# Nanobody substitutions against tubulin-specific chaperone A

The starting design was a 123-residue nanobody (VHH) that sat against a helical surface of tubulin-specific chaperone A from Fungi incertae sedis, making contact mainly through CDR2 and CDR3. Nothing was measured in the laboratory, and all structures and effects on binding are model predictions.

Target sequence: MPLSQLKIKTNVVKRIHKEHISYQKEAEQQQKRIDKLIADGADEADVRKQKEVLEETFQMIPDVKKRLAKAYQDLEAQVENGDNSDANELQEAQTTLSEISADV

Starting nanobody: DVQLVESGGGLVQPGGSLRLSCAASGFTSDIKSMSWFRQAPGKEREFIGAIVLIVNFPYYADSEKGRFTISRDNSKNTLYLQMNSLRPEDTAVYYCAAGSSFFASKPSEFAYWGQGTLVTVSS

Predicted complex (target, then binder):
Amino acid sequence: MPLSQLKIKTNVVKRIHKEHISYQKEAEQQQKRIDKLIADGADEADVRKQKEVLEETFQMIPDVKKRLAKAYQDLEAQVENGDNSDANELQEAQTTLSEISADV
Amino acid sequence: DVQLVESGGGLVQPGGSLRLSCAASGFTSDIKSMSWFRQAPGKEREFIGAIVLIVNFPYYADSEKGRFTISRDNSKNTLYLQMNSLRPEDTAVYYCAAGSSFFASKPSEFAYWGQGTLVTVSS
């Protein structure tokens, strides 16, 4: 049986949310490394290169947030207006919306 | 103590430009971001955008249409909001805020706030 639209859209939201969380965690780890380099008196060029890496991570976040908001909206519409006969899938979708609403 | 002081507000005609400043002092190493919010009469505080301090990386509310630019002068520890093509609906008190999260956009995520500066857009 092909996946339902409800299941597809739930999975998309989950995937993008994991991506967003992953960038947040990577950015925090990168900043901790930069802070340690500075505290240890590292060369300014090395600190600058690490800041460039962190900046690349941050450049991805506006796009990921926009994609997450769109996917969230699509899942909301599916829950409200779609033909959603599977109770377990509906519960999963509603739980997903509740859990990530603060991040949208 | 963390202190944020906004300035640069005033009266401007529609279509005009204005640059707001937020002078910051007393930051601890756990402060990651500074932001601009605004509050129009009778409305909730609205996120405009923020900047990540370590790399001076700005990010904006999804509703932002590209008329506003956030920047920072590290040597003066000052946050700026450049506002262009102003409209009467931009009339609000503008607030500077600071917090310890990279991607904060909600008022509850910012622990420190300035007193605000009034911007009035009217002919």

Numbering is sequential along each chain and follows no antibody scheme. The target's Phe58 lay at the centre of the site, surrounded by the binder's Val52 and Val55 from CDR2 and Phe102 and Phe103 from CDR3. Nearby, the target's Gln31 met the binder's Lys32, Ile54 and Phe102. Each design was made from, and compared with, the parent sequence, meaning the best one up to that point.

Design 1. p.Phe103Asp in CDR3 left predicted affinity about the same and was not kept. The phenylalanine had rested against target Phe58 and Ile61. Aspartate retained Ile61, formed hydrogen bonds to target His20 and Gln24, and made a backbone hydrogen bond to target Lys65. These polar contacts may have offset the loss of aromatic packing.

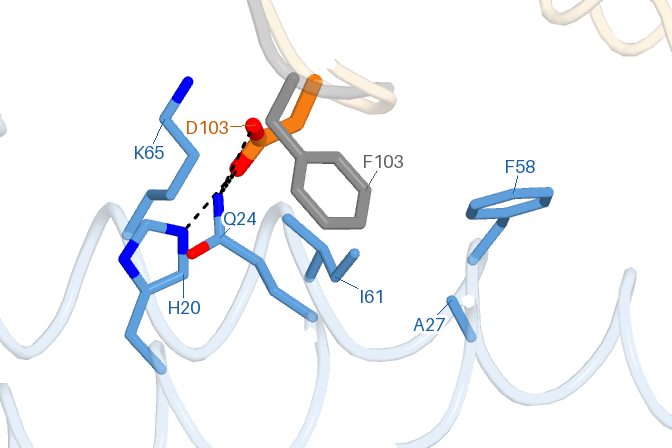
p.Phe103Asp, with the old side chain in gray, the new one in orange, and target residues including His20, Gln24, Phe58 and Ile61 in blue. In every panel, a dashed line is a polar contact in that particular model; some don't hold up in repeat predictions, and the text doesn't count them.

Design 2. p.Lys32Gln in CDR1 was predicted to diminish binding and was dropped. Lysine had lain against target Gln31, whereas the glutamine variant could not be placed reliably on the target. The length or charge of lysine may have mattered.

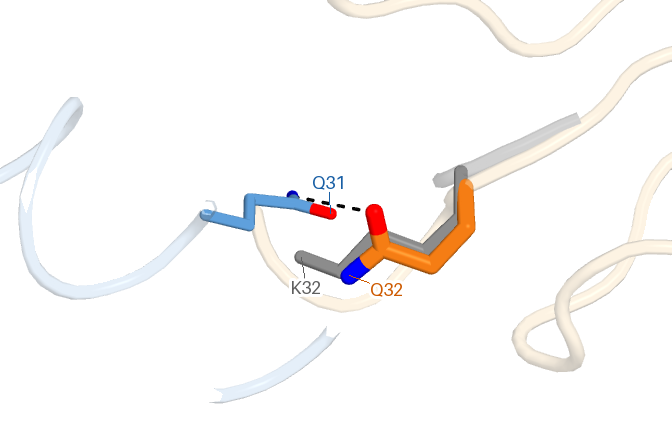
p.Lys32Gln beside target Gln31.

Design 3. p.Val52Lys in CDR2 scored far below the parent sequence, which stayed in place. Valine had offered a compact nonpolar surface to target Phe58, and with lysine no dependable binding mode emerged. A long, charged side chain was probably hard to accommodate against that ring.

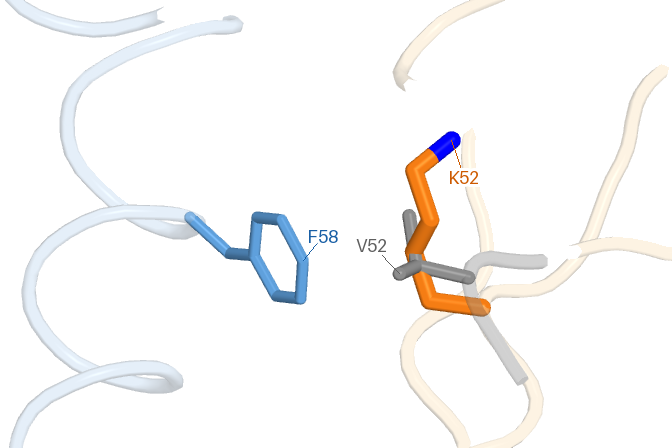
p.Val52Lys beside target Phe58.

Design 4. p.Phe103Leu scored about level with the parent sequence and was not adopted. Like aspartate, leucine gave up target Phe58, stayed against Ile61 and made a backbone hydrogen bond to Lys65. In this background, binder position 103 did not appear to need a ring.

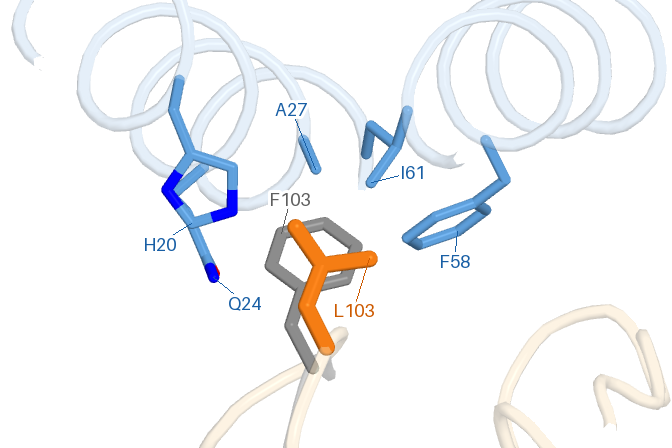
p.Phe103Leu with target His20, Gln24, Ala27, Phe58 and Ile61.

Design 5. p.Phe102Gly in CDR3 made little difference to predicted binding and was not kept. The ring had covered target Ala27, Glu28, Gln31 and Phe58, while glycine only grazed Gln31 and Phe58. Binder Lys32 also lost its contact with Gln31. Possibly in compensation, target Lys65 gained packing from binder Phe103 and a hydrogen bond from binder Ser105.

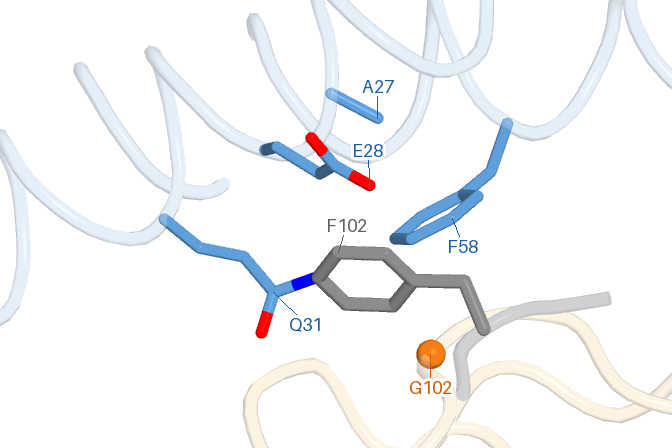
p.Phe102Gly with target Ala27, Glu28, Gln31 and Phe58.

Design 6. p.Ser105Thr in CDR3 was roughly neutral by the score, so the parent sequence stood. Both small hydroxyl side chains made only marginal contact with target Lys65. Binder Lys32 came away from target Gln31 at no evident cost.

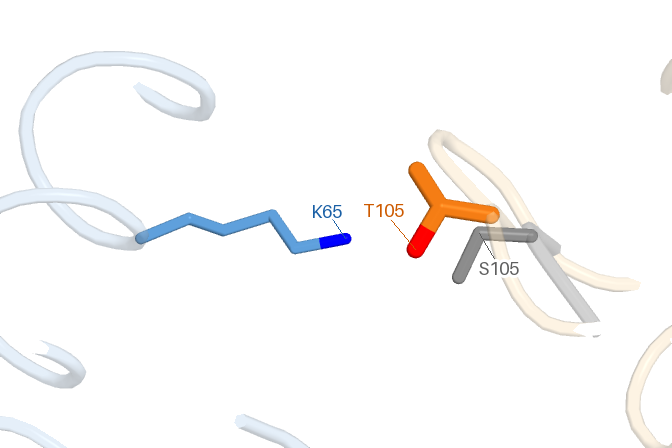
p.Ser105Thr near target Lys65.

Design 7. p.Phe102Tyr was predicted to boost binding and entered the parent sequence. Tyrosine preserved the packing against target Ala27, Glu28 and Phe58, hydrogen-bonded to Gln31, and engaged Gln24 through both packing and a backbone hydrogen bond. Elsewhere, binder Lys106 settled against target Val104. A ring carrying a hydroxyl plausibly suited this patch, where nonpolar surface lies among glutamine amides.

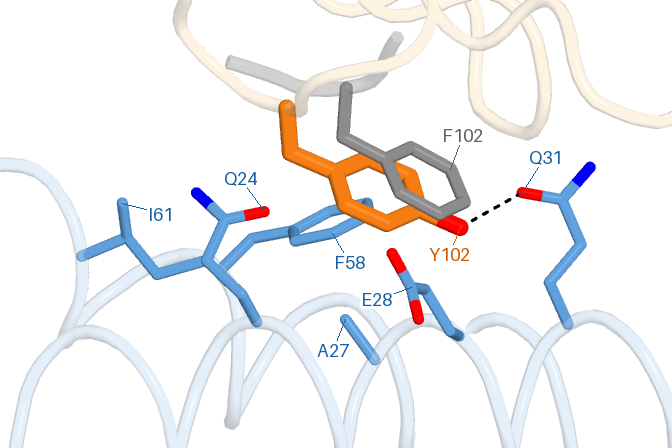
p.Phe102Tyr among target Gln24, Ala27, Glu28, Gln31 and Phe58.

Design 8. With p.Ile54Val in CDR2, predicted affinity decreased, and isoleucine was retained. In the new parent sequence, Ile54 reached target Gln31, Leu54 and Phe58. Valine, shorter by one carbon, no longer reached Phe58, and binder Tyr102 lost its packing against target Gln24. The extra length probably helped fill the space beside the target's ring.

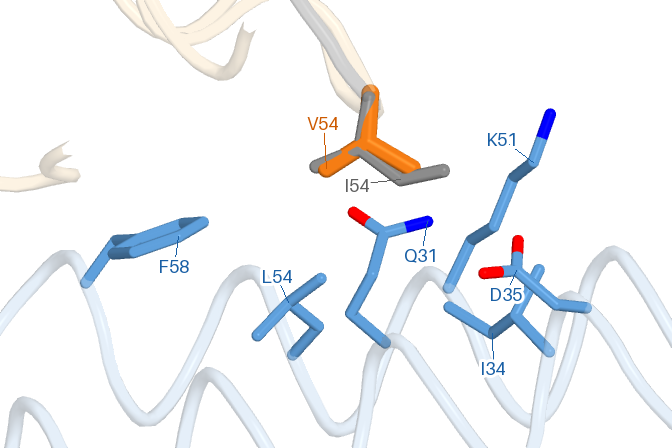
p.Ile54Val with target residues including Gln31, Leu54 and Phe58.

Design 9. p.Glu109Asp in CDR3 was inferior by the score and was set aside. Glutamate had brushed target Lys65 and Ala102, but aspartate held no lasting contact, suggesting that the acid needed the longer reach. Binder Ile54 exchanged target Phe58 for Ile34, and binder Tyr102 lost its packing against target Gln24. New contacts from binder Phe57 to target Phe58 and Gln59 evidently did not compensate.

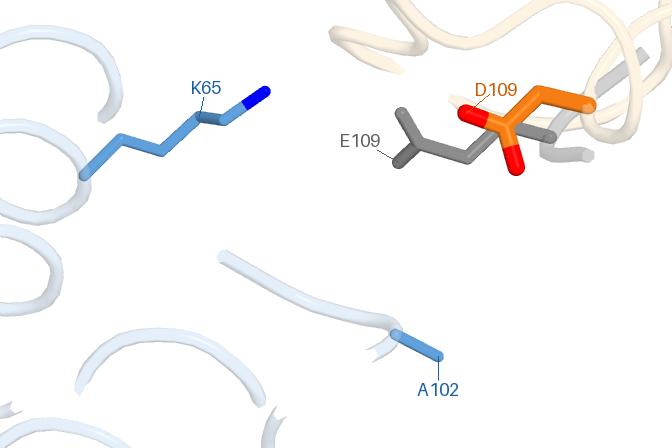
p.Glu109Asp with target Lys65 and Ala102.

Design 10. p.Phe103Leu, now made alongside Tyr102, was predicted to bind worse and was not kept. Here phenylalanine lay against target Phe58, Ile61 and Pro62, with a backbone hydrogen bond to Lys65, whereas leucine held only Phe58 and Ile61. In CDR2, Ile54 lost target Phe58, Val55 gained target Leu54, and Phe57 gained target Phe58 and Gln59. The same substitution had been neutral in design 4, perhaps because Phe103 then had fewer contacts to lose.

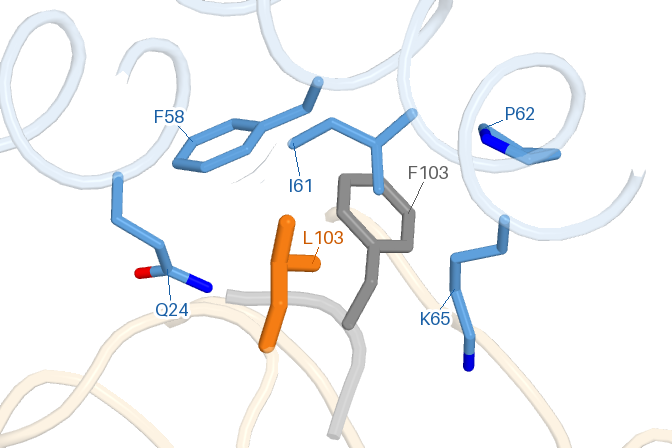
p.Phe103Leu with target Phe58, Ile61, Pro62 and Lys65.

Design 11. p.Tyr102Asn scored below the parent sequence and was discarded. Asparagine touched only target Phe58, giving up the tyrosine's contacts with Gln24, Ala27, Glu28 and Gln31. The nanobody shifted, its Lys106 losing the packing against target Val104 and its Phe57 meeting target Phe58 and Gln59. A small amide apparently could not span the patch.

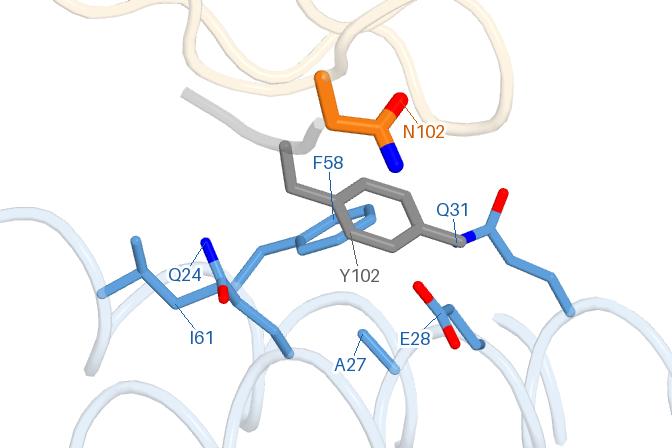
p.Tyr102Asn among target Gln24, Ala27, Glu28, Gln31 and Phe58.

Design 12. With p.Lys106Ile in CDR3, predicted affinity increased, and the substitution was carried forward. Lysine had hydrogen-bonded to the backbone of target Ser101 and Val104 and leaned on Val104, at the target's C-terminus. Isoleucine gave up those bonds and nestled against target Asp103 and Val104, while binder Ser105 gained a hydrogen bond to target Lys65. Compact nonpolar packing may have been worth more than hydrogen bonds from a flexible lysine.

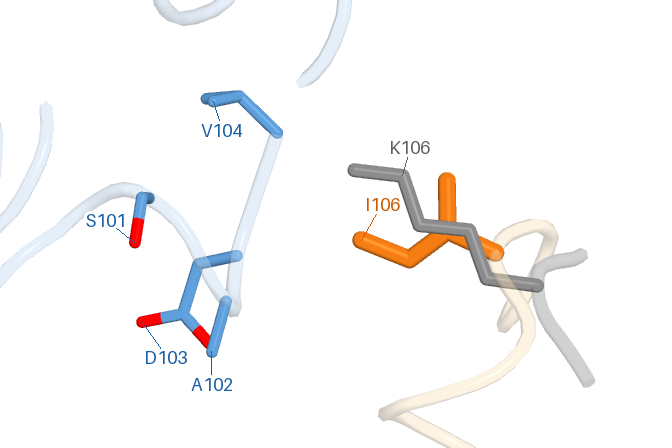
p.Lys106Ile with target Ser101, Ala102, Asp103 and Val104.

Design 13. p.Phe57Leu in CDR2 was superior by the score and joined the parent sequence. Neither residue made a persistent contact with the target, and the only contact gained was between binder Lys32 and target Gln31. The contacts do not readily explain this result.

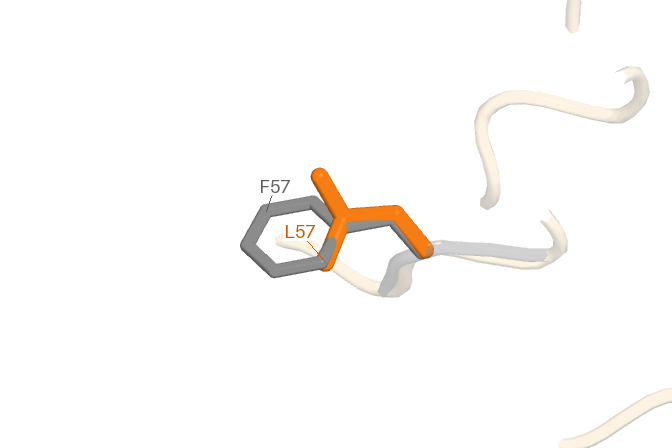
p.Phe57Leu, with no target residue near enough to be drawn.

Design 14. p.Tyr102Arg was predicted to bind far worse, so tyrosine stayed. In the parent sequence, Tyr102 had the contacts described in design 7 plus a hydrogen bond to the backbone of target Ala27. The arginine variant had no trustworthy placement. A flexible, charged chain was presumably a poor substitute for the ring, even with target Glu28 nearby.

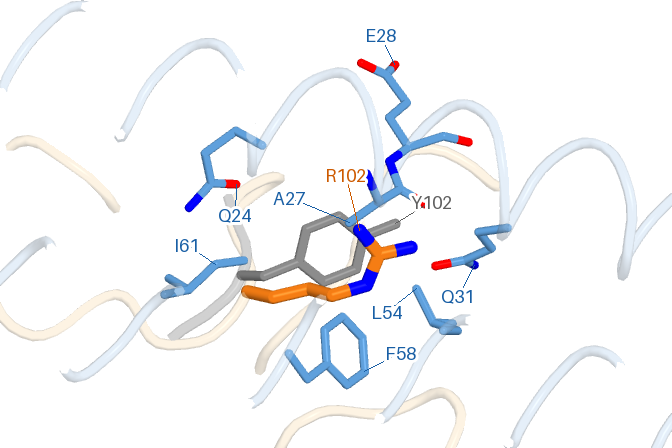
p.Tyr102Arg laid onto the earlier design's pose, with target residues including Gln24, Glu28, Gln31 and Phe58.

Design 15. p.Ala104Tyr in CDR3 sharply decreased predicted affinity and was rejected. Alanine had only skimmed target Lys65. Tyrosine instead lay against target Gln31 and Phe58, with the nanobody docked differently, which suggests that the original arrangement had no room for a bulky residue here.

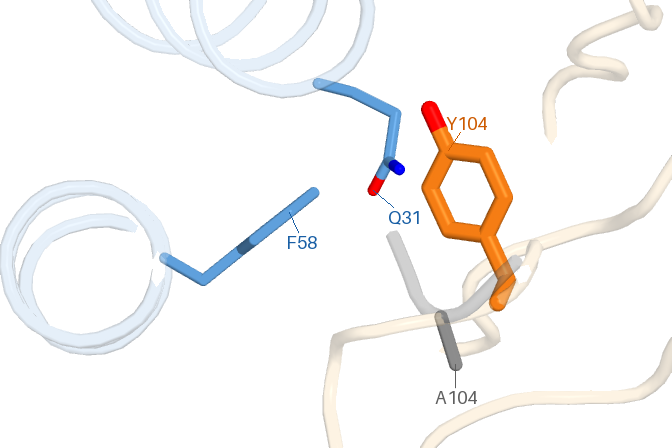
p.Ala104Tyr with target Gln31 and Phe58, the old binder laid onto the new pose.

Design 16. p.Ser101Asn in the binder's CDR3 scored much like the parent sequence and was not taken forward. Asparagine turned serine's glancing contact with target Gln24 into closer packing, but this brought no clear predicted benefit.

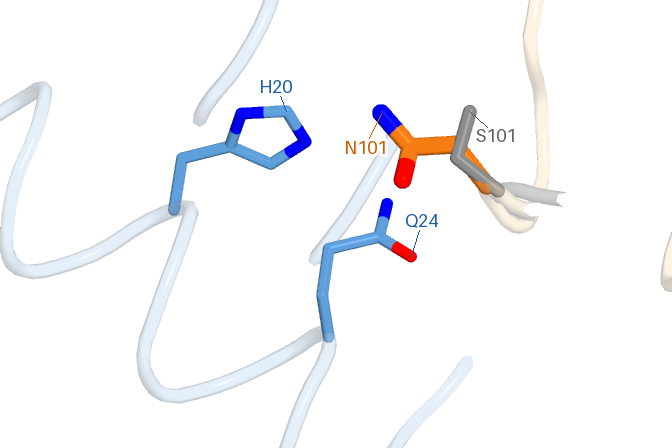
p.Ser101Asn near target His20 and Gln24.

Design 17. p.Tyr102Gln was predicted to diminish binding greatly and was dropped. Tyrosine had bridged target Gln24, Gln31 and Phe58, whereas this variant's position on the target was uncertain. As with asparagine, hydrogen-bonding ability without the ring seemed insufficient to match tyrosine.

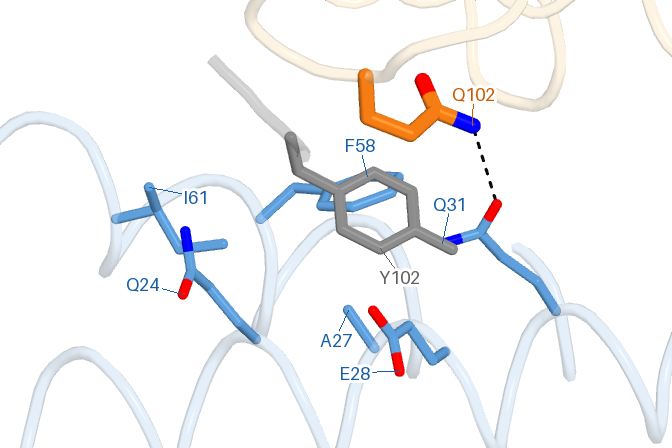
p.Tyr102Gln with target Gln24, Ala27, Glu28, Gln31 and Phe58.

Design 18. p.Tyr102Val scored far below the parent sequence and was not kept. No reliable arrangement of the complex was found. Valine is nonpolar but lacks both the reach and the hydroxyl of tyrosine, so it probably could not reproduce the contacts running from target Gln24 to Gln31.

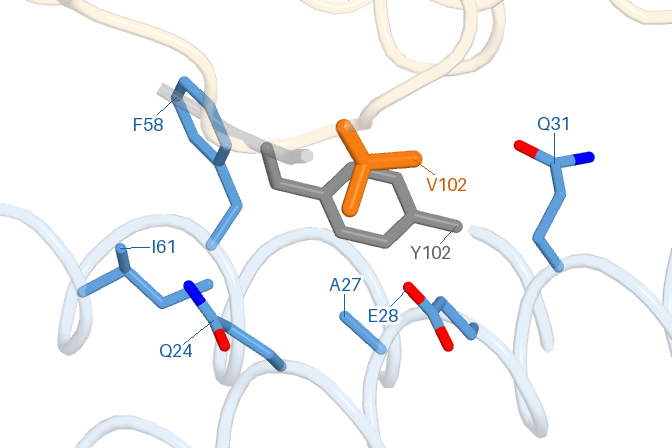
p.Tyr102Val with target Gln24, Ala27, Glu28, Gln31 and Phe58.

The best overall was design 13, carrying p.Phe57Leu + p.Phe102Tyr + p.Lys106Ile. It was predicted to bind far better than the starting design, and its interface was modelled with confidence.

Final nanobody: DVQLVESGGGLVQPGGSLRLSCAASGFTSDIKSMSWFRQAPGKEREFIGAIVLIVNLPYYADSEKGRFTISRDNSKNTLYLQMNSLRPEDTAVYYCAAGSSYFASIPSEFAYWGQGTLVTVSS

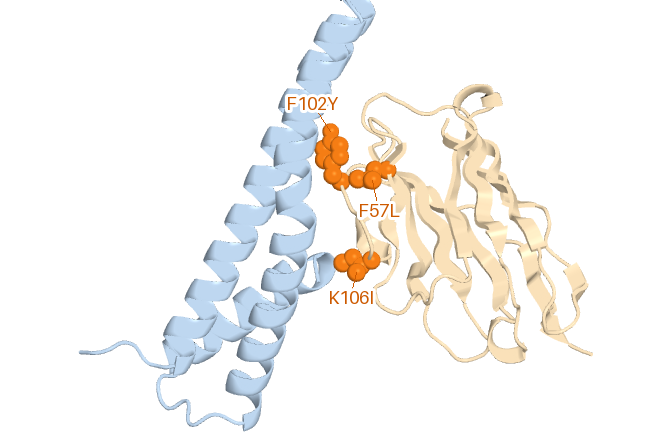
The whole final complex, with the target in pale blue, the binder in pale orange and the side chains of p.Phe57Leu + p.Phe102Tyr + p.Lys106Ile as orange spheres.

The predictions favored a binder that enclosed target Phe58 in nonpolar side chains: Val52, Ile54 and Val55 from CDR2, and the rings of Tyr102 and Phe103 from CDR3. Tyrosine was the best residue tried at binder position 102, where it combined broad packing with hydrogen bonds along the target helix. Once it was present, phenylalanine was preferred to leucine at 103.

Around that core, the predictions favored binder Lys32 beside target Gln31, an aliphatic Ile106 against the target's C-terminus, and leucine at binder position 57 for reasons that remained unclear. In the final model, target Lys65 formed a salt bridge with binder Glu109 and a hydrogen bond with binder Ser105, while binder Ser108 hydrogen-bonded to the backbone of target Ala102. The binder changes most strongly disfavored were lysine at 52, a bulky tyrosine at 104, and arginine, glutamine or valine in place of Tyr102. Shortening Ile54 or Glu109 by a single carbon also lowered predicted affinity.